Researcher: The target is a MaoC/PaaZ C-terminal domain-containing protein from Micromonospora: MTAGLRTPSQAVLPTLPPSRLGLTPIEVRSVDDRVWFNVEVPADLPLLAGHFPGLPIVPGVCLIDVVQRVVTATVTDAHASRLSHINRCRFRSPVWPGDRLDYELTLARDERGLNCHAVVRGPGGSVAEIRLRYEEDE

The starting minibinder is: NNLSDEELAAFFISYGVKSAEFEFGDKKVTIKLEDDGDKYKVRIYVNGEEVFEEDVDKDDEDKFAPIFRFLFSQ

Co-folded model of the target and the binder:
């Protein structure tokens, strides 16, 4: 298996626990070490009702959670066992309910694990850069 | 309300994240979790200066709410 990449959309969608953060990747496709997908943020995302007073923006952890779920669905070998670091994660603009987000992931394996660099774009341009590091449990 | 603030704040713990680093414009926020048996020692740094340190029981998600609030109030 090359670096564990495959089309994960069928593995991620309706089988995810309902206690997740409410964002679902769609139209997932992968070629070699790259993965693309979209997220349509629900217009009525309930978890935001009490999160920030009067400001219904999507928390950054929701954007990271989607990446984590796609990576775990596409990386099945023993070398990428769990998320150990979130490195230099940058949030450039807010995300609102109803936004459509475009994700592009680049995966790179080294001797000790896997790195994922995700770029997230929304209606107004750049939203976030998310860098995840996966390492084996000891 | 589908998720509590505690569930969102505990996200990093449930995935076993040891450190996280976020940039909000010119502000850099680093969160480090050190495993000390029954507890995590949670430290938050803003631009290199430690601004938060607390021991948190691994099953006490209420204590992660300050981390979450801090991350998203920036």
């Amino acid at each position: 298996m090359t670096a564990g990449l495959r089309t994960p959309s069928q593995a991620v969608l309706p089988t995810l626990p309902p206690s997740r953060l409410g964002l679902t990747p769609i139209e997932v496709r992968s070629v070699d070490d790259r993965v693309w997908f979209n997220v349509e943020v629900p217009a009525d995302l309930p978890l935001l009702a009490g999160h920030f007073p009067g400001l219904p923006i999507v928390p950054g952890v929701c954007l990271i959670d989607v990446v984590q779920r796609v990576v775990t669905a596409t990386v099945t070998d023993a070398h990428a066992s769990r998320l150990s670091h979130i490195n230099r994660c940058r949030f450039r603009s807010p995300v609102w309910p109803g936004d459509r987000l475009d994700y592009e992931l680049t995966l790179a394996r080294d001797e000790r694990g896997l790195n994922c660099h995700a770029v997230v774009r929304g209606p107004g341009g750049s939203v976030a850069e998310i860098r995840l590091r996966y390492e084996e449990d000891e | 309300n589908n998720l509590s603030d505690e569930e969102l704040a505990a996200f990093f713990i449930s995935y076993g994240v040891k450190s996280a680093e976020f940039e909000f414009g010119d502000k850099k926020v680093t969160i480090k979790l050190e495993d000390d048996g029954d507890k995590y020692k949670v430290r938050i740094y803003v631009n290199g200066e430690e601004v938060f340190e607390e021991d948190v029981d691994k099953d006490d998600e209420d204590k992660f709410a300050p981390i979450f609030r801090f991350l998203f109030s920036q």

Where does it sit?

Modeller: Its first strand pairs with the target's strand from S84 to F91, while its first helix lies against target V61, I64, D65 and Q68. All structures and binding effects here come from computation rather than measurement. Each candidate changes the template, the best binder so far.

Researcher: Binder K18 makes a backbone hydrogen bond to target S84. E23 makes them to C89 and F91, and salt-bridges R90. Does K18E with E23P gain or lose affinity?

Modeller: It loses predicted affinity, and no reliable binding mode emerges. Proline lacks the amide hydrogen needed for strand pairing, a likely cause.

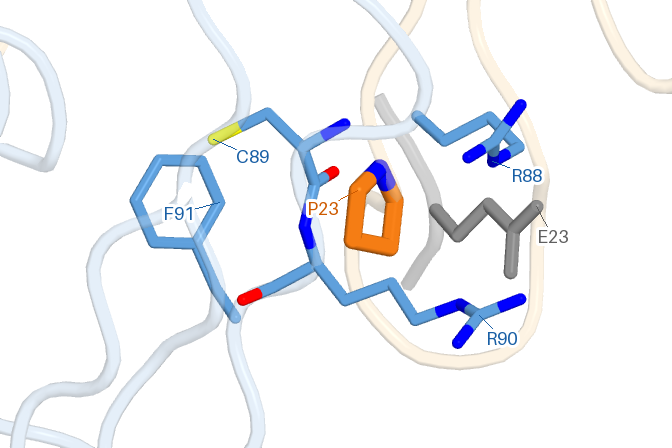
E23P overlaid on the earlier pose by target R88 to F91, with old side chain gray, new orange and target residues blue. These views use one predicted model apiece and draw its polar contacts as dashes; a bond that most other predictions lack is treated as absent in the text.

Researcher: Binder L3 and L8 both touch target L21, and L3 also meets L47. Do L3D, L8M and E23L impair binding?

Modeller: No, predicted binding is about the same. D3 loses contact and M8 meets target L47. L23 keeps the backbone bonds and lies against R88 and R90, suggesting the salt bridge is dispensable.

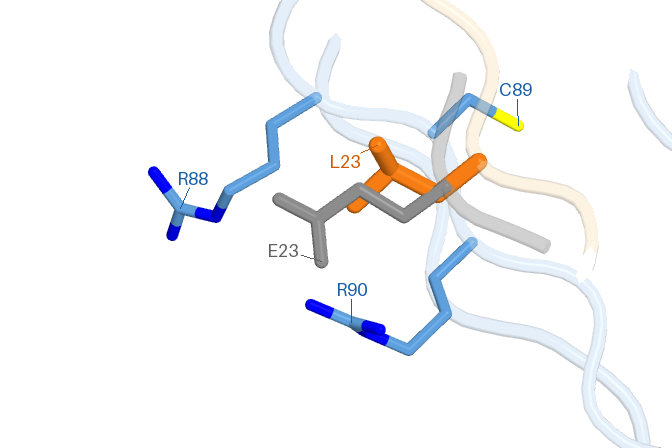
E23L beside target R88, C89 and R90.

Researcher: Binder F22 rests on target I86, C89 and F91, and F68 grazes V61. What happens with K18E, F22M and F68L?

Modeller: Predicted binding hardly moves, though the pose shifts. E18 salt-bridges target R82 but nears the like-charged E135. M22 retains only F91, and L68 loses contact. Gains and losses may cancel.

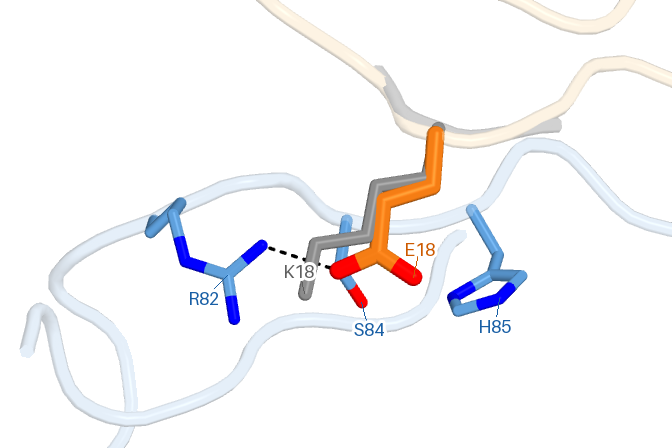
K18E beside target R82, S84 and H85.

Researcher: Binder Y15 hydrogen-bonds to target D65 and touches Q68 and L83. Tell me whether Y15N with F22I gains or loses affinity.

Modeller: It loses affinity in the prediction, with no dependable pose. Removing both rings probably leaves hydrophobic surface uncovered, but their effects can't be separated.

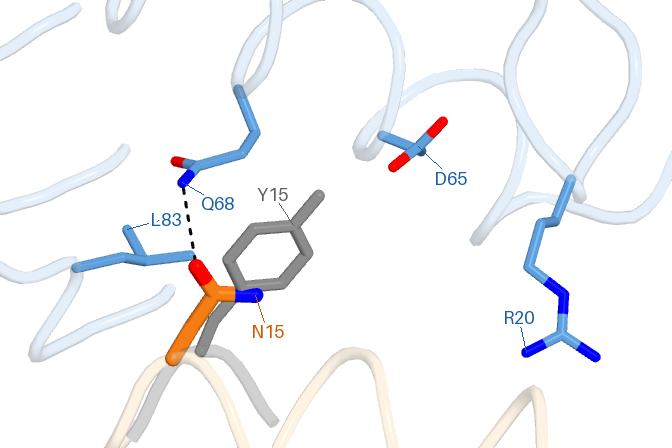
Y15N near target D65, Q68 and L83.

Researcher: Binder F24, like F22, touches target F91. Do F22R and F24Y impair binding?

Modeller: Yes, predicted binding is impaired and the placement becomes uncertain. Arginine may bring an unwelcome charge into a hydrophobic patch.

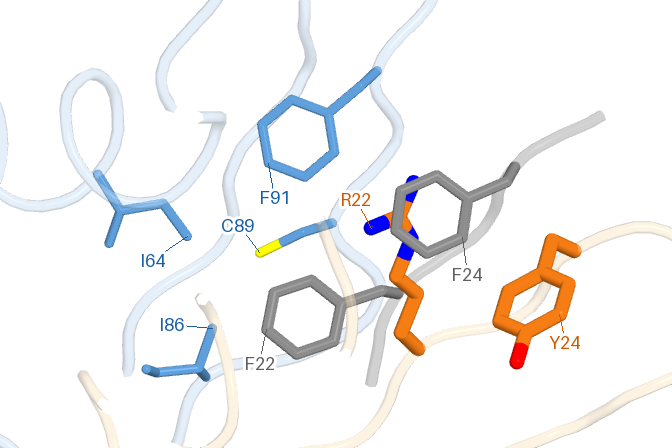
F22R and F24Y near target I86, C89 and F91.

Researcher: Binder E21 pairs with the target's strand and lies against R88. What if we go with E21L and L3M, at the position touching target L21 and L47?

Modeller: Predicted binding improves, so this becomes the template. M3 makes no stable contact here. Binder L21 lies against target R88, which now also salt-bridges binder E23. Leucine may suit the nonpolar stem of that arginine.

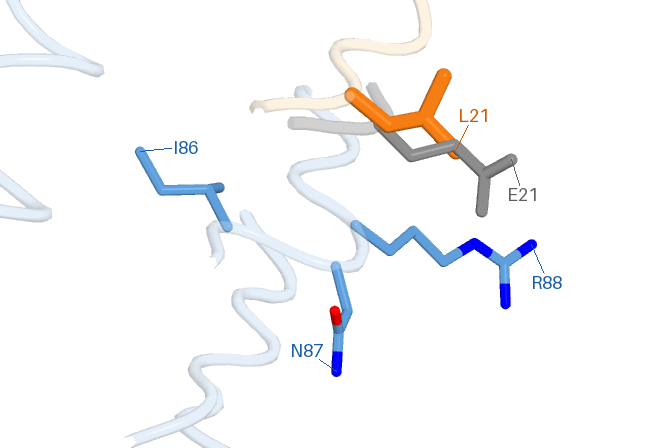
E21L beside target I86, N87 and R88.

Researcher: Binder N2 grazes target G50, while S4 and T30 have no lasting contact. Do N2Y, S4G and T30I gain or lose affinity?

Modeller: They gain predicted affinity and are carried forward. Y2 hydrogen-bonds to target H51, rests against F52 and P59, and makes a backbone bond to G60. G4 brushes P59 and V61, and I30 stays clear. The ring plausibly anchors the binder's N-terminus.

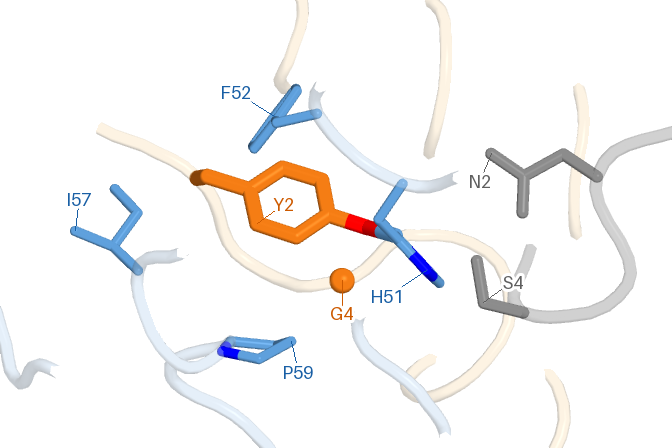
N2Y and S4G near target H51, F52 and P59, with the old binder overlaid on the new pose.

Researcher: With binder G4 brushing target P59 and V61, and binder L21 against target R88, do G4P and L21A impair binding?

Modeller: Yes, in the model. A21 keeps its backbone bonds but loses R88, apparently being too short. P4 still grazes P59, but may restrict the loop, as Y2 leaves target F52 and P59.

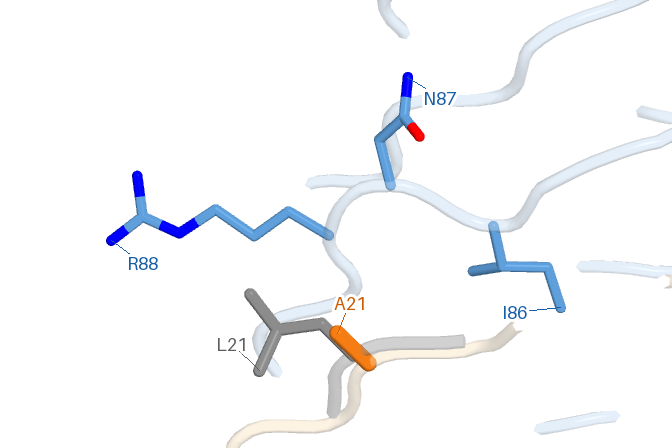
L21A beside target I86, N87 and R88.

Researcher: Binder L8 now touches target V61, binder L21 meets R88, and F22 covers I64, I86 and C89. What happens with L8F, L21M and F22M?

Modeller: Predicted binding gets weaker. F8 keeps V61 and M21 adds N87, but M22 only skims C89 and F91. That looser fit may contribute, though F22M was tolerated in another combination.

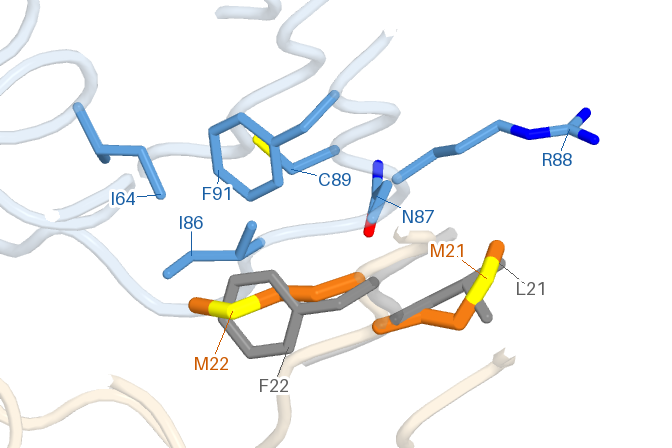
L21M and F22M near target I86, R88, C89 and F91.

Researcher: Binder Y2 sits at target H51, F52 and P59. M3 now touches G60, V61 and F91, and F11 covers V61, I64, D65 and L83. Do Y2E, M3L and F11E gain or lose affinity?

Modeller: They lose predicted affinity, and the pose moves. E2 detaches, L3 only grazes target R20 and L47, and E11 meets target L21 near D65. Lost ring contacts and repulsion from D65 are plausible causes.

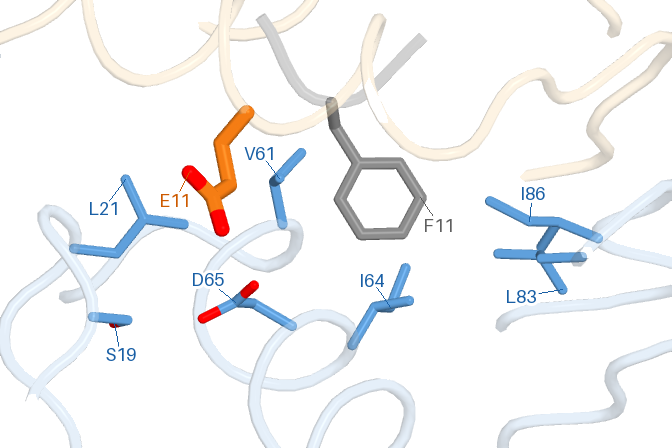
F11E near target L21, V61, I64 and D65.

Researcher: Binder E7 touches target L21 and hydrogen-bonds to H51, near where Y2 and G4 sit. Do Y2L, G4V and E7F impair binding?

Modeller: Yes, modelled binding suffers. F7 reaches target F52, but L2 and V4 hold no contact. The new ring probably can't make up for the lost hydrogen bonds and tyrosine.

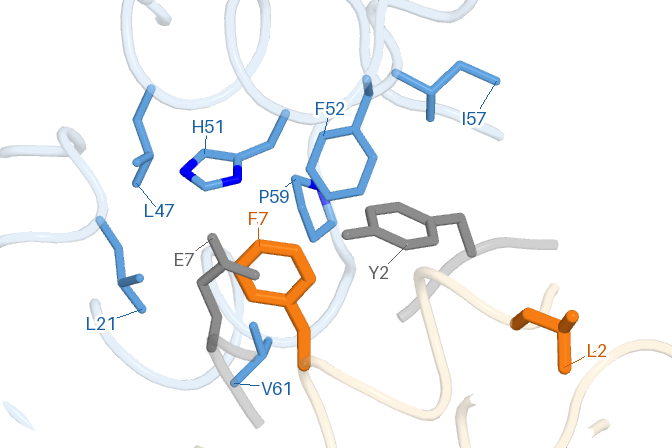
E7F and Y2L near target L21, H51, F52 and P59.

Researcher: Binder S14, I67 and L71 have no lasting target contact. What happens with S14Q, I67L and L71A?

Modeller: Predicted binding improves greatly, giving a new template. The new residues also stay off the target, so contacts don't explain it. The binder's own helices may settle better.

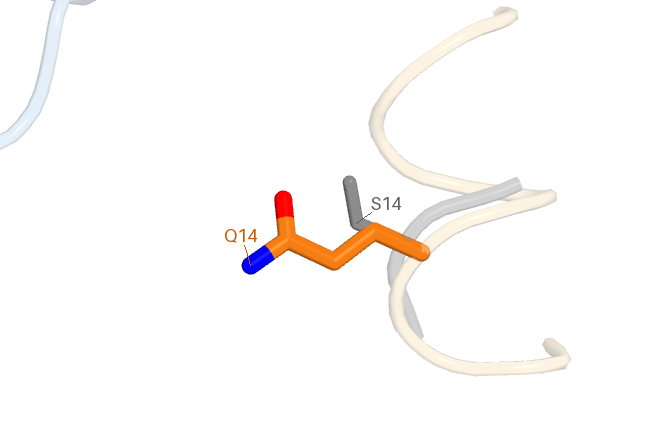
S14Q, with no target residue close enough to draw.

Researcher: Binder Y2 touches target F52 and P59, M3 meets G60 and F91, and F11 spans V61, I64, D65, Q68 and L83. Do Y2N, M3L and F11L gain or lose affinity?

Modeller: Predicted affinity falls sharply. N2 touches target I57 and P59 and L3 keeps F91, but their backbone bonds to G60 and V61 vanish. L11 merely brushes V61, suggesting leucine can't span this patch.

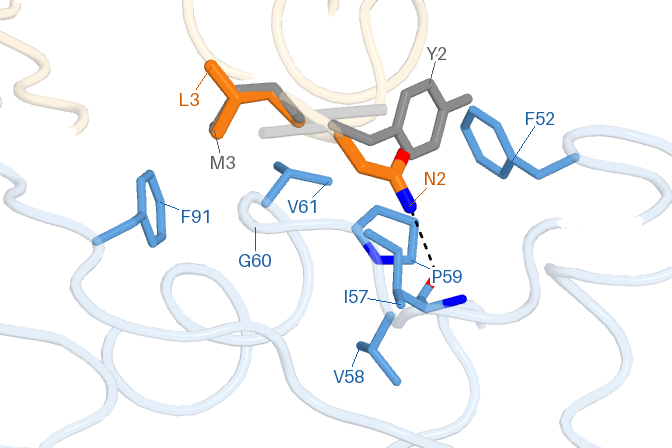
Y2N and M3L near target F52, P59, G60 and F91.

Researcher: Binder Y15 touches target Q68 and L83, F22 meets I86 and C89, and E23 salt-bridges R88 and R90. Do Y15R, F22K and E23M impair binding?

Modeller: Yes, severely in the prediction, leaving no credible pose. Positive charges replacing rings likely clash with a hydrophobic surface flanked by arginines.

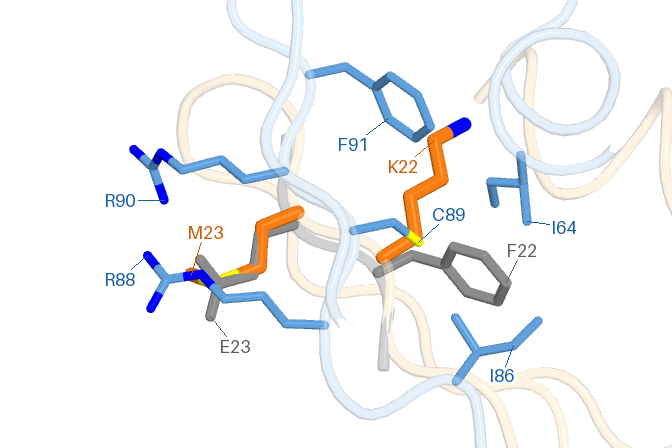
E23M and F22K near target I86, R88, C89 and R90.

Researcher: Binder A20 rests on target I86, while K28 and K41 make no stable contact. What happens with A20G, K28S and K41R?

Modeller: Predicted binding improves, and the template takes all three. G20 only grazes I86, and S28 and R41 stay clear. Binder F12 now reaches target I86, perhaps using the freed space, though no change is isolated.

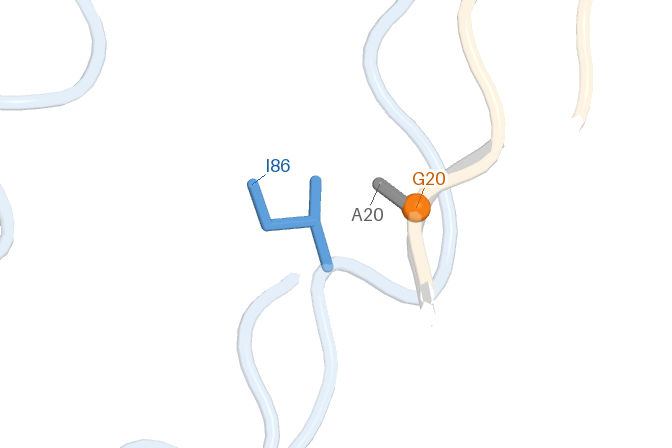
A20G beside target I86.

Researcher: Binder G4 skims target H51, P59 and V61, G16's backbone bonds to R82, and V17 touches L83, H85 and I86. Do G4N, G16V and V17F gain or lose affinity?

Modeller: They lose a great deal of predicted affinity, and the pose shifts. N4 loses contact, V16 loses the R82 bond, and F17 keeps only I86. These loops may need glycine's flexibility and little bulk.

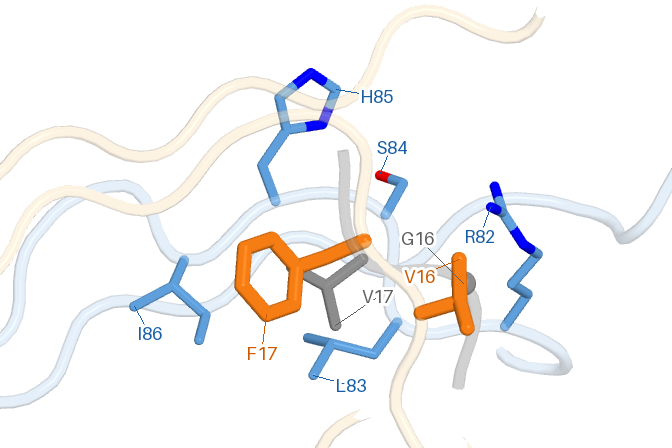
V17F and G16V near target R82, L83, H85 and I86.

Researcher: Which design is best overall?

Modeller: The template completed by A20G, K28S and K41R, predicted to bind far better than the start: NYMGDEELAAFFIQYGVKSGLFEFGDKSVIIKLEDDGDKYRVRIYVNGEEVFEEDVDKDDEDKFAPLFRFAFSQ

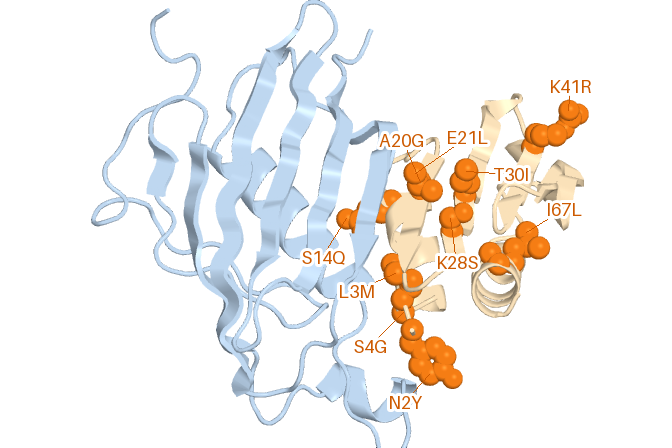
The final complex, with target pale blue, binder pale orange and side chains differing from the start as orange spheres.

Researcher: What does this target want from a binder?

Modeller: The predictions favor a binder strand, positions 18 to 23, paired with target S84 to F91, with leucine at 21 against R88 and glutamate or leucine at 23. They favor aromatic binder residues at 11 and 15, over target V61, I64 and Q68, and at 22 and 24, over I86, C89 and F91. Binder Y2 and M3 add backbone bonds to target G60 and V61, and the loops seem to prefer G4, G16 and V17.

They disfavor proline in the paired strand, charges at binder positions 11, 15 and 22, and bulkier loop residues at 4, 16 and 17. Since changes came in groups, each preference is an inference.